# Side-chain swaps in a minibinder against a bacterial SRPBCC protein

A lone tryptophan, the only one in the target's sequence, sits on a strand at the binding site of this bacterial SRPBCC family protein. Nearby lie a helical stretch rich in leucine and a more polar patch of strands. The binder is a 94-residue, three-helix minibinder. Every structure and every outcome described here is a computational prediction, and none has been measured.

Target sequence: MVTVNVRREIAAPVEDVFGTVADIDRFSAILPHSVKVEHLNGKKTGIGAKFRETRVMGKQENVNEFEITEYIENERVRMIADTNGTVWDTLFEVREEAGKTTIDVEMDARPHKLLPKLLNPLMKGLFRKGIEKDMDLLKEALETGNRDEVDEED

Starting binder: SEEERENLRYAIEVYRSLLEKAQAALALKRERRRRLRESGESAAKAERQVRVLERAIRKLKAKLAALEAGEGGEDLPSFDSLLEAYFYIMRELQ

Backbone model:
């Protein structure tokens, strides 16, 4: 099992940060390659909500199913996915401080197939960098949105 | 383009890292297999681990060599992160 932790400060209200990461329709909109999101059990949010995301990357079509396993509005959301022979268990925690939102991401990579069991423990730095990039994209998207609100005066 | 060059660098970095780590893991599993055979214990698990790593290393070497020679880079998807590149490559290996 590999665990990585990433923290960022985002100049946006906690409701915007949480509302984006907890809502796959919104989160997928800032991620490239996501071509389809399907809600599998009629629940859009909250514990037990299940959704399927299809990504197309070159000639590969990757279908990943997610389940929300923890949910406290504007505080935390946890989701799991089983892909590439690994269960990816990601916890997002948010809190507002001094008009900004701190987001903490903890991801556990739990392999169940032979190749990822052999390689995942060695790739911790790569996993951390990947989450850092995703959080930087989130930060840019949300902070650009705040700038656009100010620019609307024109 | 600059974005295509950056994407290629991401992919090469992931392929190189995976290859290096797979080679190190292979050495450890080959040593484990040797010790088990010497002790008379079953080496079946270690043998399977060795075969899986050998196959992955062959694929990684072939792909990395092509990319470093300027071949196949245009077929790579656009990656936003090294993690996306890892997912793509792991699917190729499996």
């Amino acid at each position: 099992m590999v665990t990585v932790n990433v923290r960022r400060e985002i100049a946006a209200p906690v409701e915007d940060v949480f509302g984006t990461v907890a809502d796959i329709d919104r989160f997928s909109a800032i991620l490239p390659h996501s071509v389809k999101v399907e809600h599998l059990n009629g629940k859009k949010t909250g514990i037990g909500a299940k959704f399927r995301e299809t990504r197309v990357m070159g000639k590969q079509e990757n279908v990943n199913e997610f389940e929300i396993t923890e949910y406290i509005e504007n505080e935390r959301v946890r989701m799991i996915a089983d892909t590439n022979g690994t269960v990816w268990d990601t916890l997002f925690e948010v809190r507002e401080e001094a008009g900004k939102t701190t987001i903490d991401v903890e991801m556990d990579a739990r392999p169940h197939k032979l190749l990822p069991k052999l390689l995942n423990p060695l790739m911790k730095g790569l996993f951390r960098k990947g989450i850092e990039k995703d959080m930087d994209l989130l930060k840019e998207a949300l902070e650009t949105g705040n700038r656009d609100e100010v620019d609307e005066e024109d | 383009s600059e974005e295509e060059r950056e994407n290629l660098r991401y992919a090469i970095e992931v392929y190189r890292s995976l290859l290096e780590k797979a080679q190190a893991a292979l050495a450890l599993k080959r040593e484990r297999r040797r010790r088990l055979r010497e002790s008379g214990e079953s080496a079946a698990k270690a043998e399977r681990q060795v075969r899986v790593l050998e196959r992955a290393i062959r694929k990684l070497k072939a792909k990395l060599a092509a990319l470093e020679a300027g071949e196949g880079g245009e077929d790579l998807p656009s990656f936003d992160s090294l993690l996306e590149a890892y997912f793509y490559i792991m699917r190729e290996l499996q």

In the starting model, binder helices 1 and 2 rest on the target's helical stretch, from Leu114 to Leu126. Binder helix 3 reaches from that stretch across to target Trp88 and the strands around Arg55 and Asn62. Each design makes one swap in the incumbent, the best sequence so far, and is compared with it.

## Glu84Phe

Binder Glu84, on helix 3, forms a salt bridge with target Arg55. With phenylalanine there, the design is far superior by the score and becomes the incumbent.

The ring packs against target Arg55, Val56 and Met57, and the pose shifts. On helix 1, binder Tyr10 gains target Leu126 and binder Leu18 gains Leu119 and Leu122, while helix 2 gives up some contacts. A broad nonpolar face probably suits this strand better than a charge does, though the reseating may also contribute.

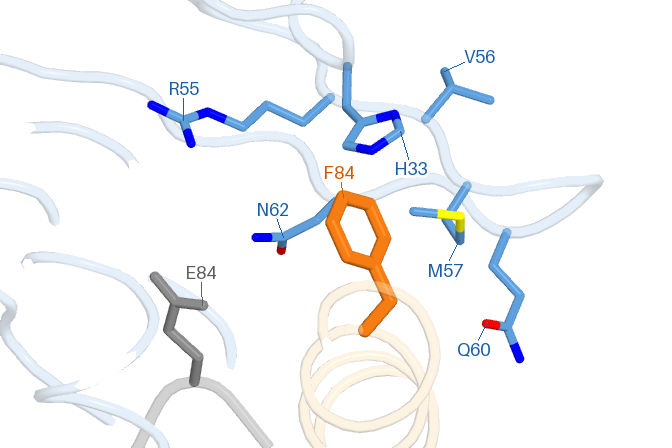
Glu84Phe near target Arg55, Val56 and Met57, with the old side chain in gray, the new one in orange and target residues in blue. Dashes in these pictures mark polar contacts in a single prediction; only those that persist from model to model count as bonds in the text.

## Ala56Ile

Binder Ala56, on helix 2, lies against target Leu115. The isoleucine variant is expected to be a much weaker binder, and Ala56 stays.

The prediction finds no reliable placement for this binder, so there are no new contacts to read. One possibility is that a branched side chain is too bulky for a spot that a methyl group already fills.

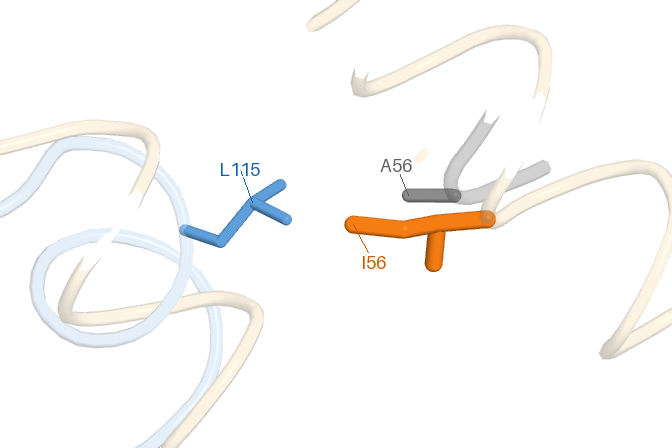
Ala56Ile shown with target Leu115.

## Phe84Gly

This swap removes the binder ring that covers target Arg55, Val56 and Met57. By the score, the result is far inferior to the incumbent.

Glycine only grazes target Met57 and Gln60, and binder Tyr86 loses its hydrogen bond to the backbone of target Asn120. The lost packing is a likely cause, and glycine's flexibility may also loosen helix 3.

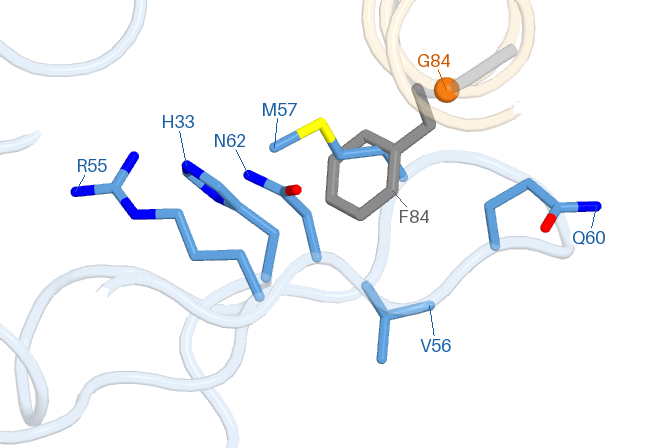
Phe84Gly beside the target segment from Arg55 to Asn62.

## Phe84Asp

A short acid replaces binder Phe84 on the same patch, target Arg55 through Met57. This design is expected to be a far weaker binder, so phenylalanine is kept.

Asp84 makes a salt bridge with Arg55 and touches Met57. The pose shifts, recovering several contacts of the starting design and losing the one between binder Tyr10 and target Leu126. As with glutamate, pairing charges appears to be a poor substitute for covering the strand.

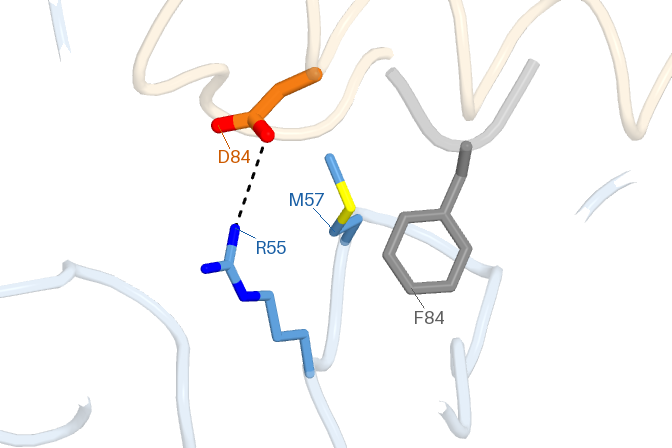
Phe84Asp with target Arg55 and Met57.

## Leu53Met

Binder Leu53, on helix 2, contacts target Leu114 in the incumbent. Methionine proves far inferior by the score and is dropped.

The modelled complex is too uncertain to interpret. Methionine is similarly hydrophobic but unbranched and more flexible, so leucine's shape may matter, either against the target or within the binder's own bundle.

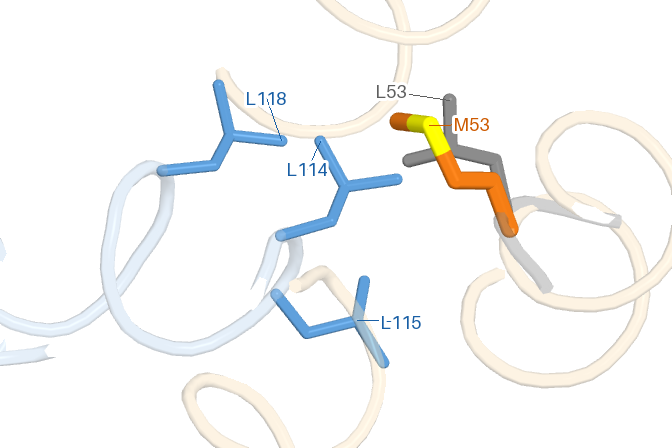
Leu53Met near target Leu114, Leu115 and Leu118.

## Ala25Ile

On helix 1, binder Ala25 touches target Leu118. A much weaker binder is expected when it becomes isoleucine, and the incumbent stands.

Ile25 still touches Leu118, but binder Lys21 no longer does, and binder Leu53 loses target Leu114. The extra bulk may hold neighboring side chains away from the target without adding a partner of its own.

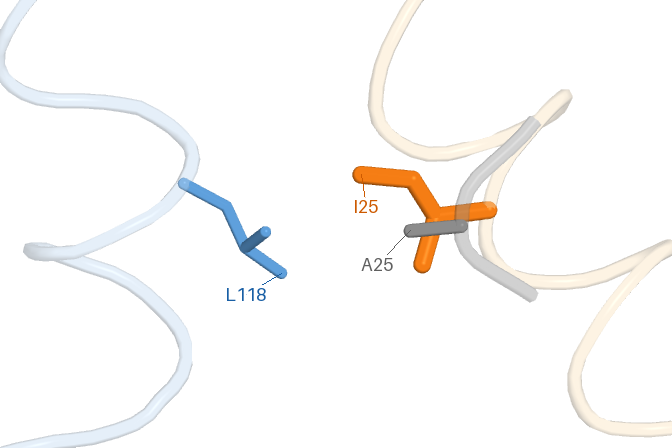
Ala25Ile beside target Leu118.

## Phe84His

Histidine puts a smaller, polar ring where binder Phe84 meets target Arg55, Val56 and Met57. The design is inferior by the score and is not carried forward.

His84 packs against Arg55 and hydrogen-bonds to it, but loses Val56 and Met57. The pose shifts, and binder Leu18 leaves target Leu122. The hydrogen bond apparently fails to make up for the narrower coverage.

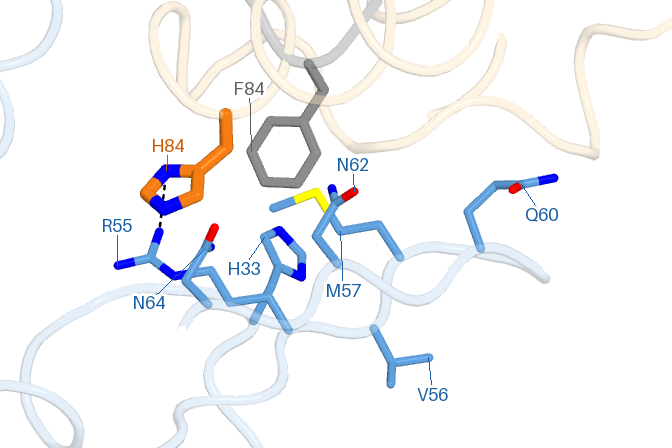
Phe84His among target Arg55, Val56, Met57, Gln60 and Asn62.

## Phe84Tyr

This swap adds a hydroxyl to the binder ring lying on target Arg55, Val56 and Met57. The variant is expected to be a much weaker binder than the incumbent, which keeps Phe84.

Tyr84 contacts Met57 and Gln60 and no longer rests on Arg55. Binder Val14 also loses target Leu126, and binder Lys21 loses Leu119. In this model the hydroxyl has no hydrogen-bond partner on the target, and the ring's departure from Arg55 may be what costs it.

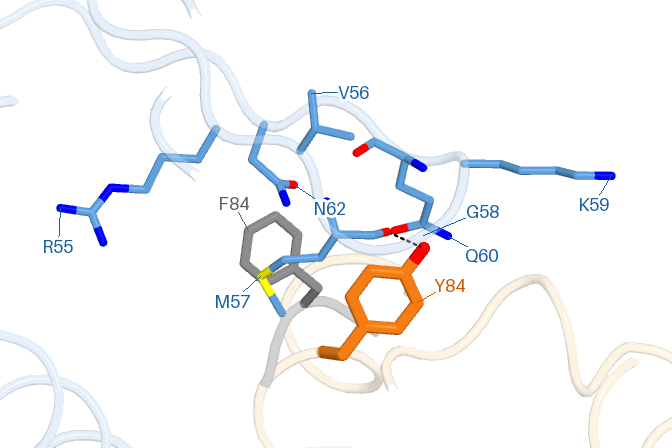
Phe84Tyr along the target segment from Arg55 to Asn62.

## Tyr86Met

Binder Tyr86, on helix 3, packs against target Leu119, Met123 and Phe127 and hydrogen-bonds to both the side chain and the backbone of Asn120. Replacing it with methionine gives a design far inferior by the score, and the tyrosine remains.

Met86 retains only Met123. Binder Met90 picks up Leu119 and Met123, but binder Phe87 loses target Phe127. Tyrosine seems to do two jobs here, filling a hydrophobic hollow and satisfying a polar residue within it, and methionine does only part of the first.

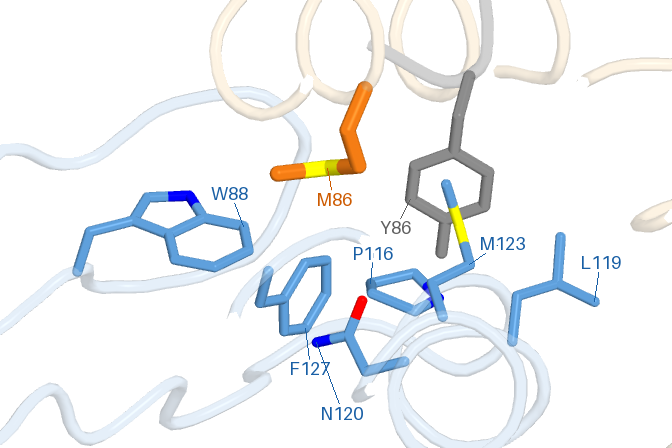
Tyr86Met with target Trp88, Leu119, Asn120, Met123 and Phe127.

## Val52Pro

Binder Val52 sits within helix 2, against target Leu115. With proline, the expectation is a far weaker binder, and the swap is discarded.

No dependable pose emerges. Proline lacks the amide hydrogen needed for helical hydrogen bonding, so a distorted helix 2 is a plausible cause.

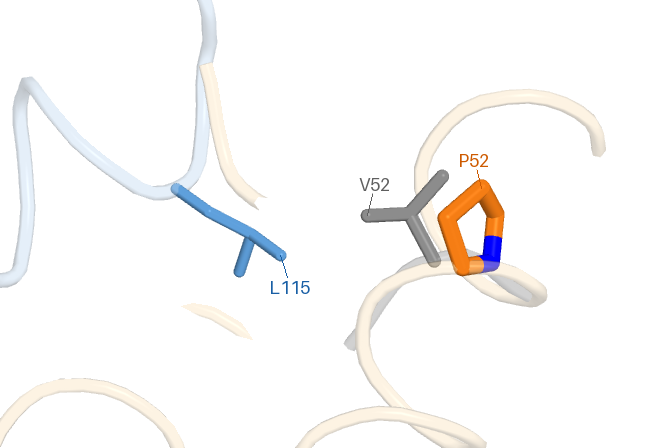
Val52Pro shown with target Leu115.

## Lys21Arg

Binder Lys21, on helix 1, lies across target Leu118, Leu119 and Leu122. Arginine is superior by the score, and the new incumbent carries Arg21 together with Phe84.

Arg21 keeps those leucine contacts and adds a hydrogen bond to the backbone of Leu118. The charge is unchanged, so the gain probably comes from the guanidinium group reaching a backbone carbonyl while the aliphatic stem stays on the leucines.

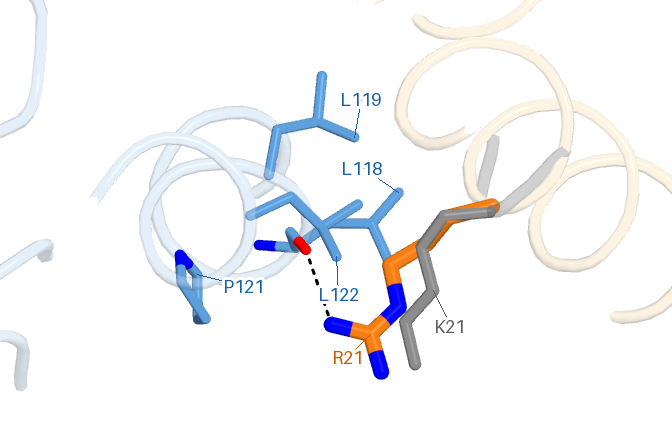
Lys21Arg near target Leu118, Leu119, Pro121 and Leu122.

## Gln49Glu

Binder Gln49, on helix 2, touches target Leu114. Its charged counterpart, glutamate, is expected to make a weaker binder, so glutamine stays.

Glu49 contacts Leu114 and Leu118 in a shifted pose. On helix 1, binder Tyr10, Ser17 and Leu18 lose target Leu126, Leu122 and Leu119, respectively. A carboxylate with no salt-bridge partner on the target may sit poorly among leucines, and the gains on helix 2 seem not to offset these losses.

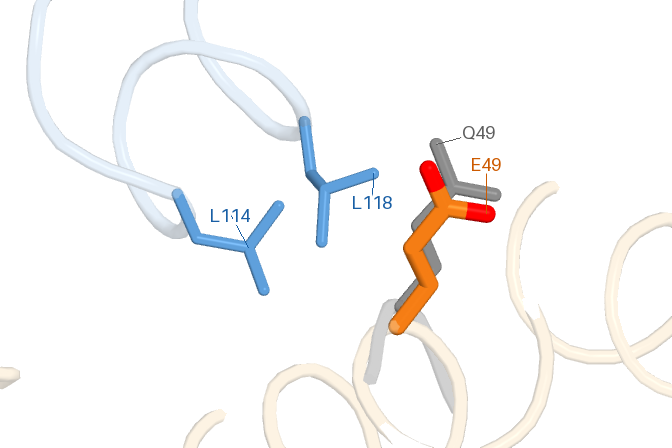
Gln49Glu with target Leu114 and Leu118.

## Leu18Phe

Binder Leu18, on helix 1, nestles among target Leu119, Leu122 and Met123. The score rates the phenylalanine design inferior, and Leu18 is retained.

Phe18 touches the same residues, and binder Phe84 gains target His33. These contacts do not explain the decline, although a rigid ring may fit the space less comfortably than leucine.

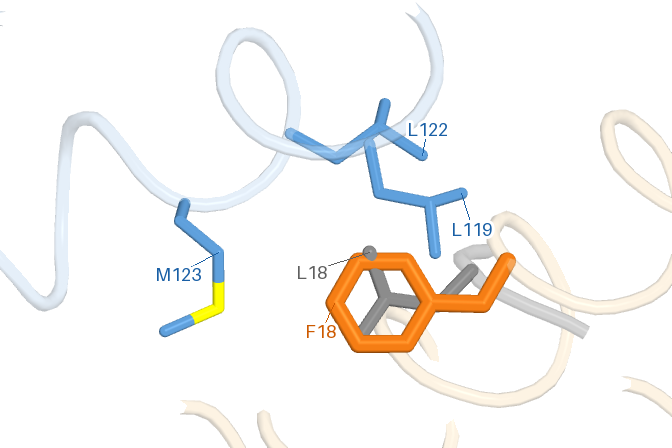
Leu18Phe among target Leu119, Leu122 and Met123.

## Phe84Pro

In the Arg21 incumbent, binder Phe84 touches target Gln60 and Asn62 as well as Arg55, Val56 and Met57. Proline in its place is expected to give a weaker binder and is not adopted.

Pro84 reaches only Met57. The pose shifts, and binder Arg21 loses both its packing and its hydrogen bond with target Leu118. Reduced coverage of the strands is a likely reason, perhaps along with strain in helix 3.

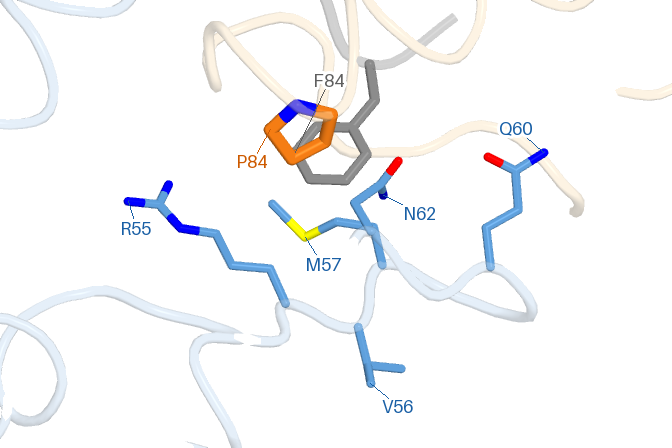
Phe84Pro with target Arg55, Val56, Met57, Gln60 and Asn62.

## Phe84Tyr in the Arg21 background

Tyrosine again replaces binder Phe84, whose ring spans target Arg55 to Met57, Gln60 and Asn62. This design is superior by the score and takes over as the incumbent, with Arg21 and Tyr84.

Here Tyr84 hydrogen-bonds to Arg55 while packing against Arg55, Met57 and Asn62. It combines a polar bond like histidine's with broad coverage like phenylalanine's, which may explain the gain. The earlier tyrosine design, which was far inferior, differs only in having Lys21. Arg21 may favor a seating that suits the tyrosine, but the contacts do not show how, and variation between predictions could play a part.

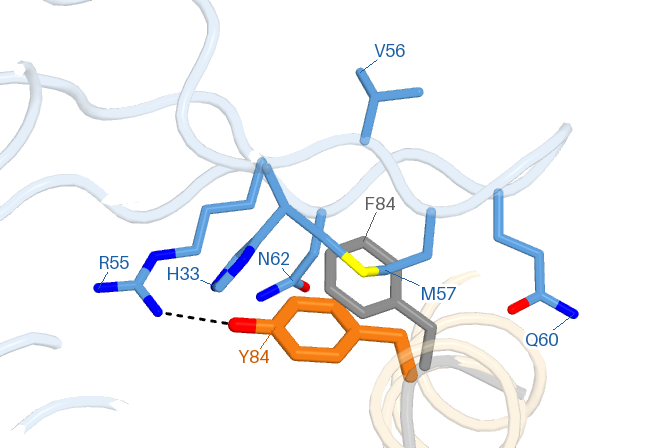
Phe84Tyr near target His33, Arg55, Met57 and Asn62.

## Ser17Val

Binder Ser17, on helix 1, touches target Leu122. The valine design is expected to be a far weaker binder, leaving the incumbent unchanged.

Val17 keeps the Leu122 contact, while binder Tyr10 loses target Gly125 and binder Phe79 loses Lys133. These losses hardly account for so large a drop. Valine's branching may crowd the interface or sit poorly in the helix.

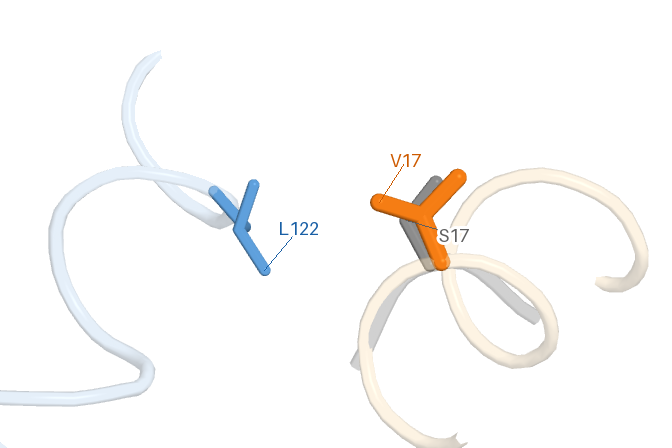
Ser17Val beside target Leu122.

## The resulting design

The best design is the starting binder with Lys21Arg + Glu84Tyr. It is far superior to the start by the score, and its interface is predicted with confidence.

Final sequence: SEEERENLRYAIEVYRSLLERAQAALALKRERRRRLRESGESAAKAERQVRVLERAIRKLKAKLAALEAGEGGEDLPSFDSLLYAYFYIMRELQ

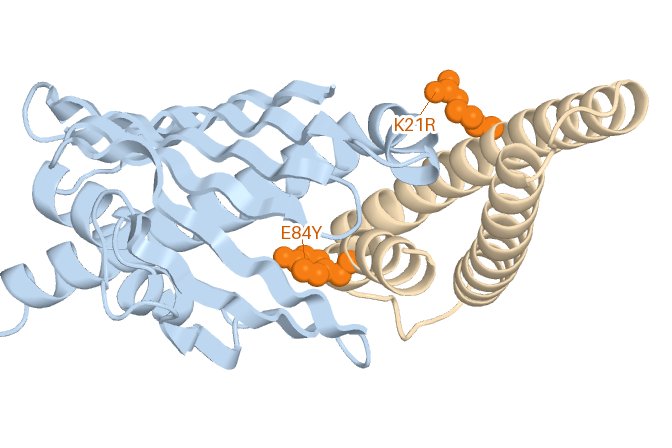
The final complex, with the target in pale blue, the binder in pale orange and the side chains of Lys21Arg + Glu84Tyr as orange spheres.

## What this target wants from a binder

The predictions favor large aromatic side chains on binder helix 3. Tyr86 packs against target Leu119, Met123 and Phe127 while bonding to Asn120. Position 84 does best with a ring that covers target Arg55 and Met57: phenylalanine, or tyrosine when Arg21 is present. Binder Phe79, Leu83 and Phe87 extend the modelled interface over target Leu126, Phe127 and Trp88, though no swap tests them.

Along the target's leucine-rich stretch, the predictions favor a close fit over added bulk. On helix 1 that means leucine at 18, small residues at 17 and 25, and arginine at 21 to reach the backbone of target Leu118. On helix 2 it means neutral Gln49, with Val52, Leu53 and Ala56 against target Leu114 and Leu115.

They disfavor acids at binder positions 49 and 84, even when a salt bridge forms, and glycine or histidine at 84. Proline at 52 or 84, branched replacements at 17, 25 and 56, phenylalanine at 18, and methionine at 53 or 86 are also predicted to weaken binding.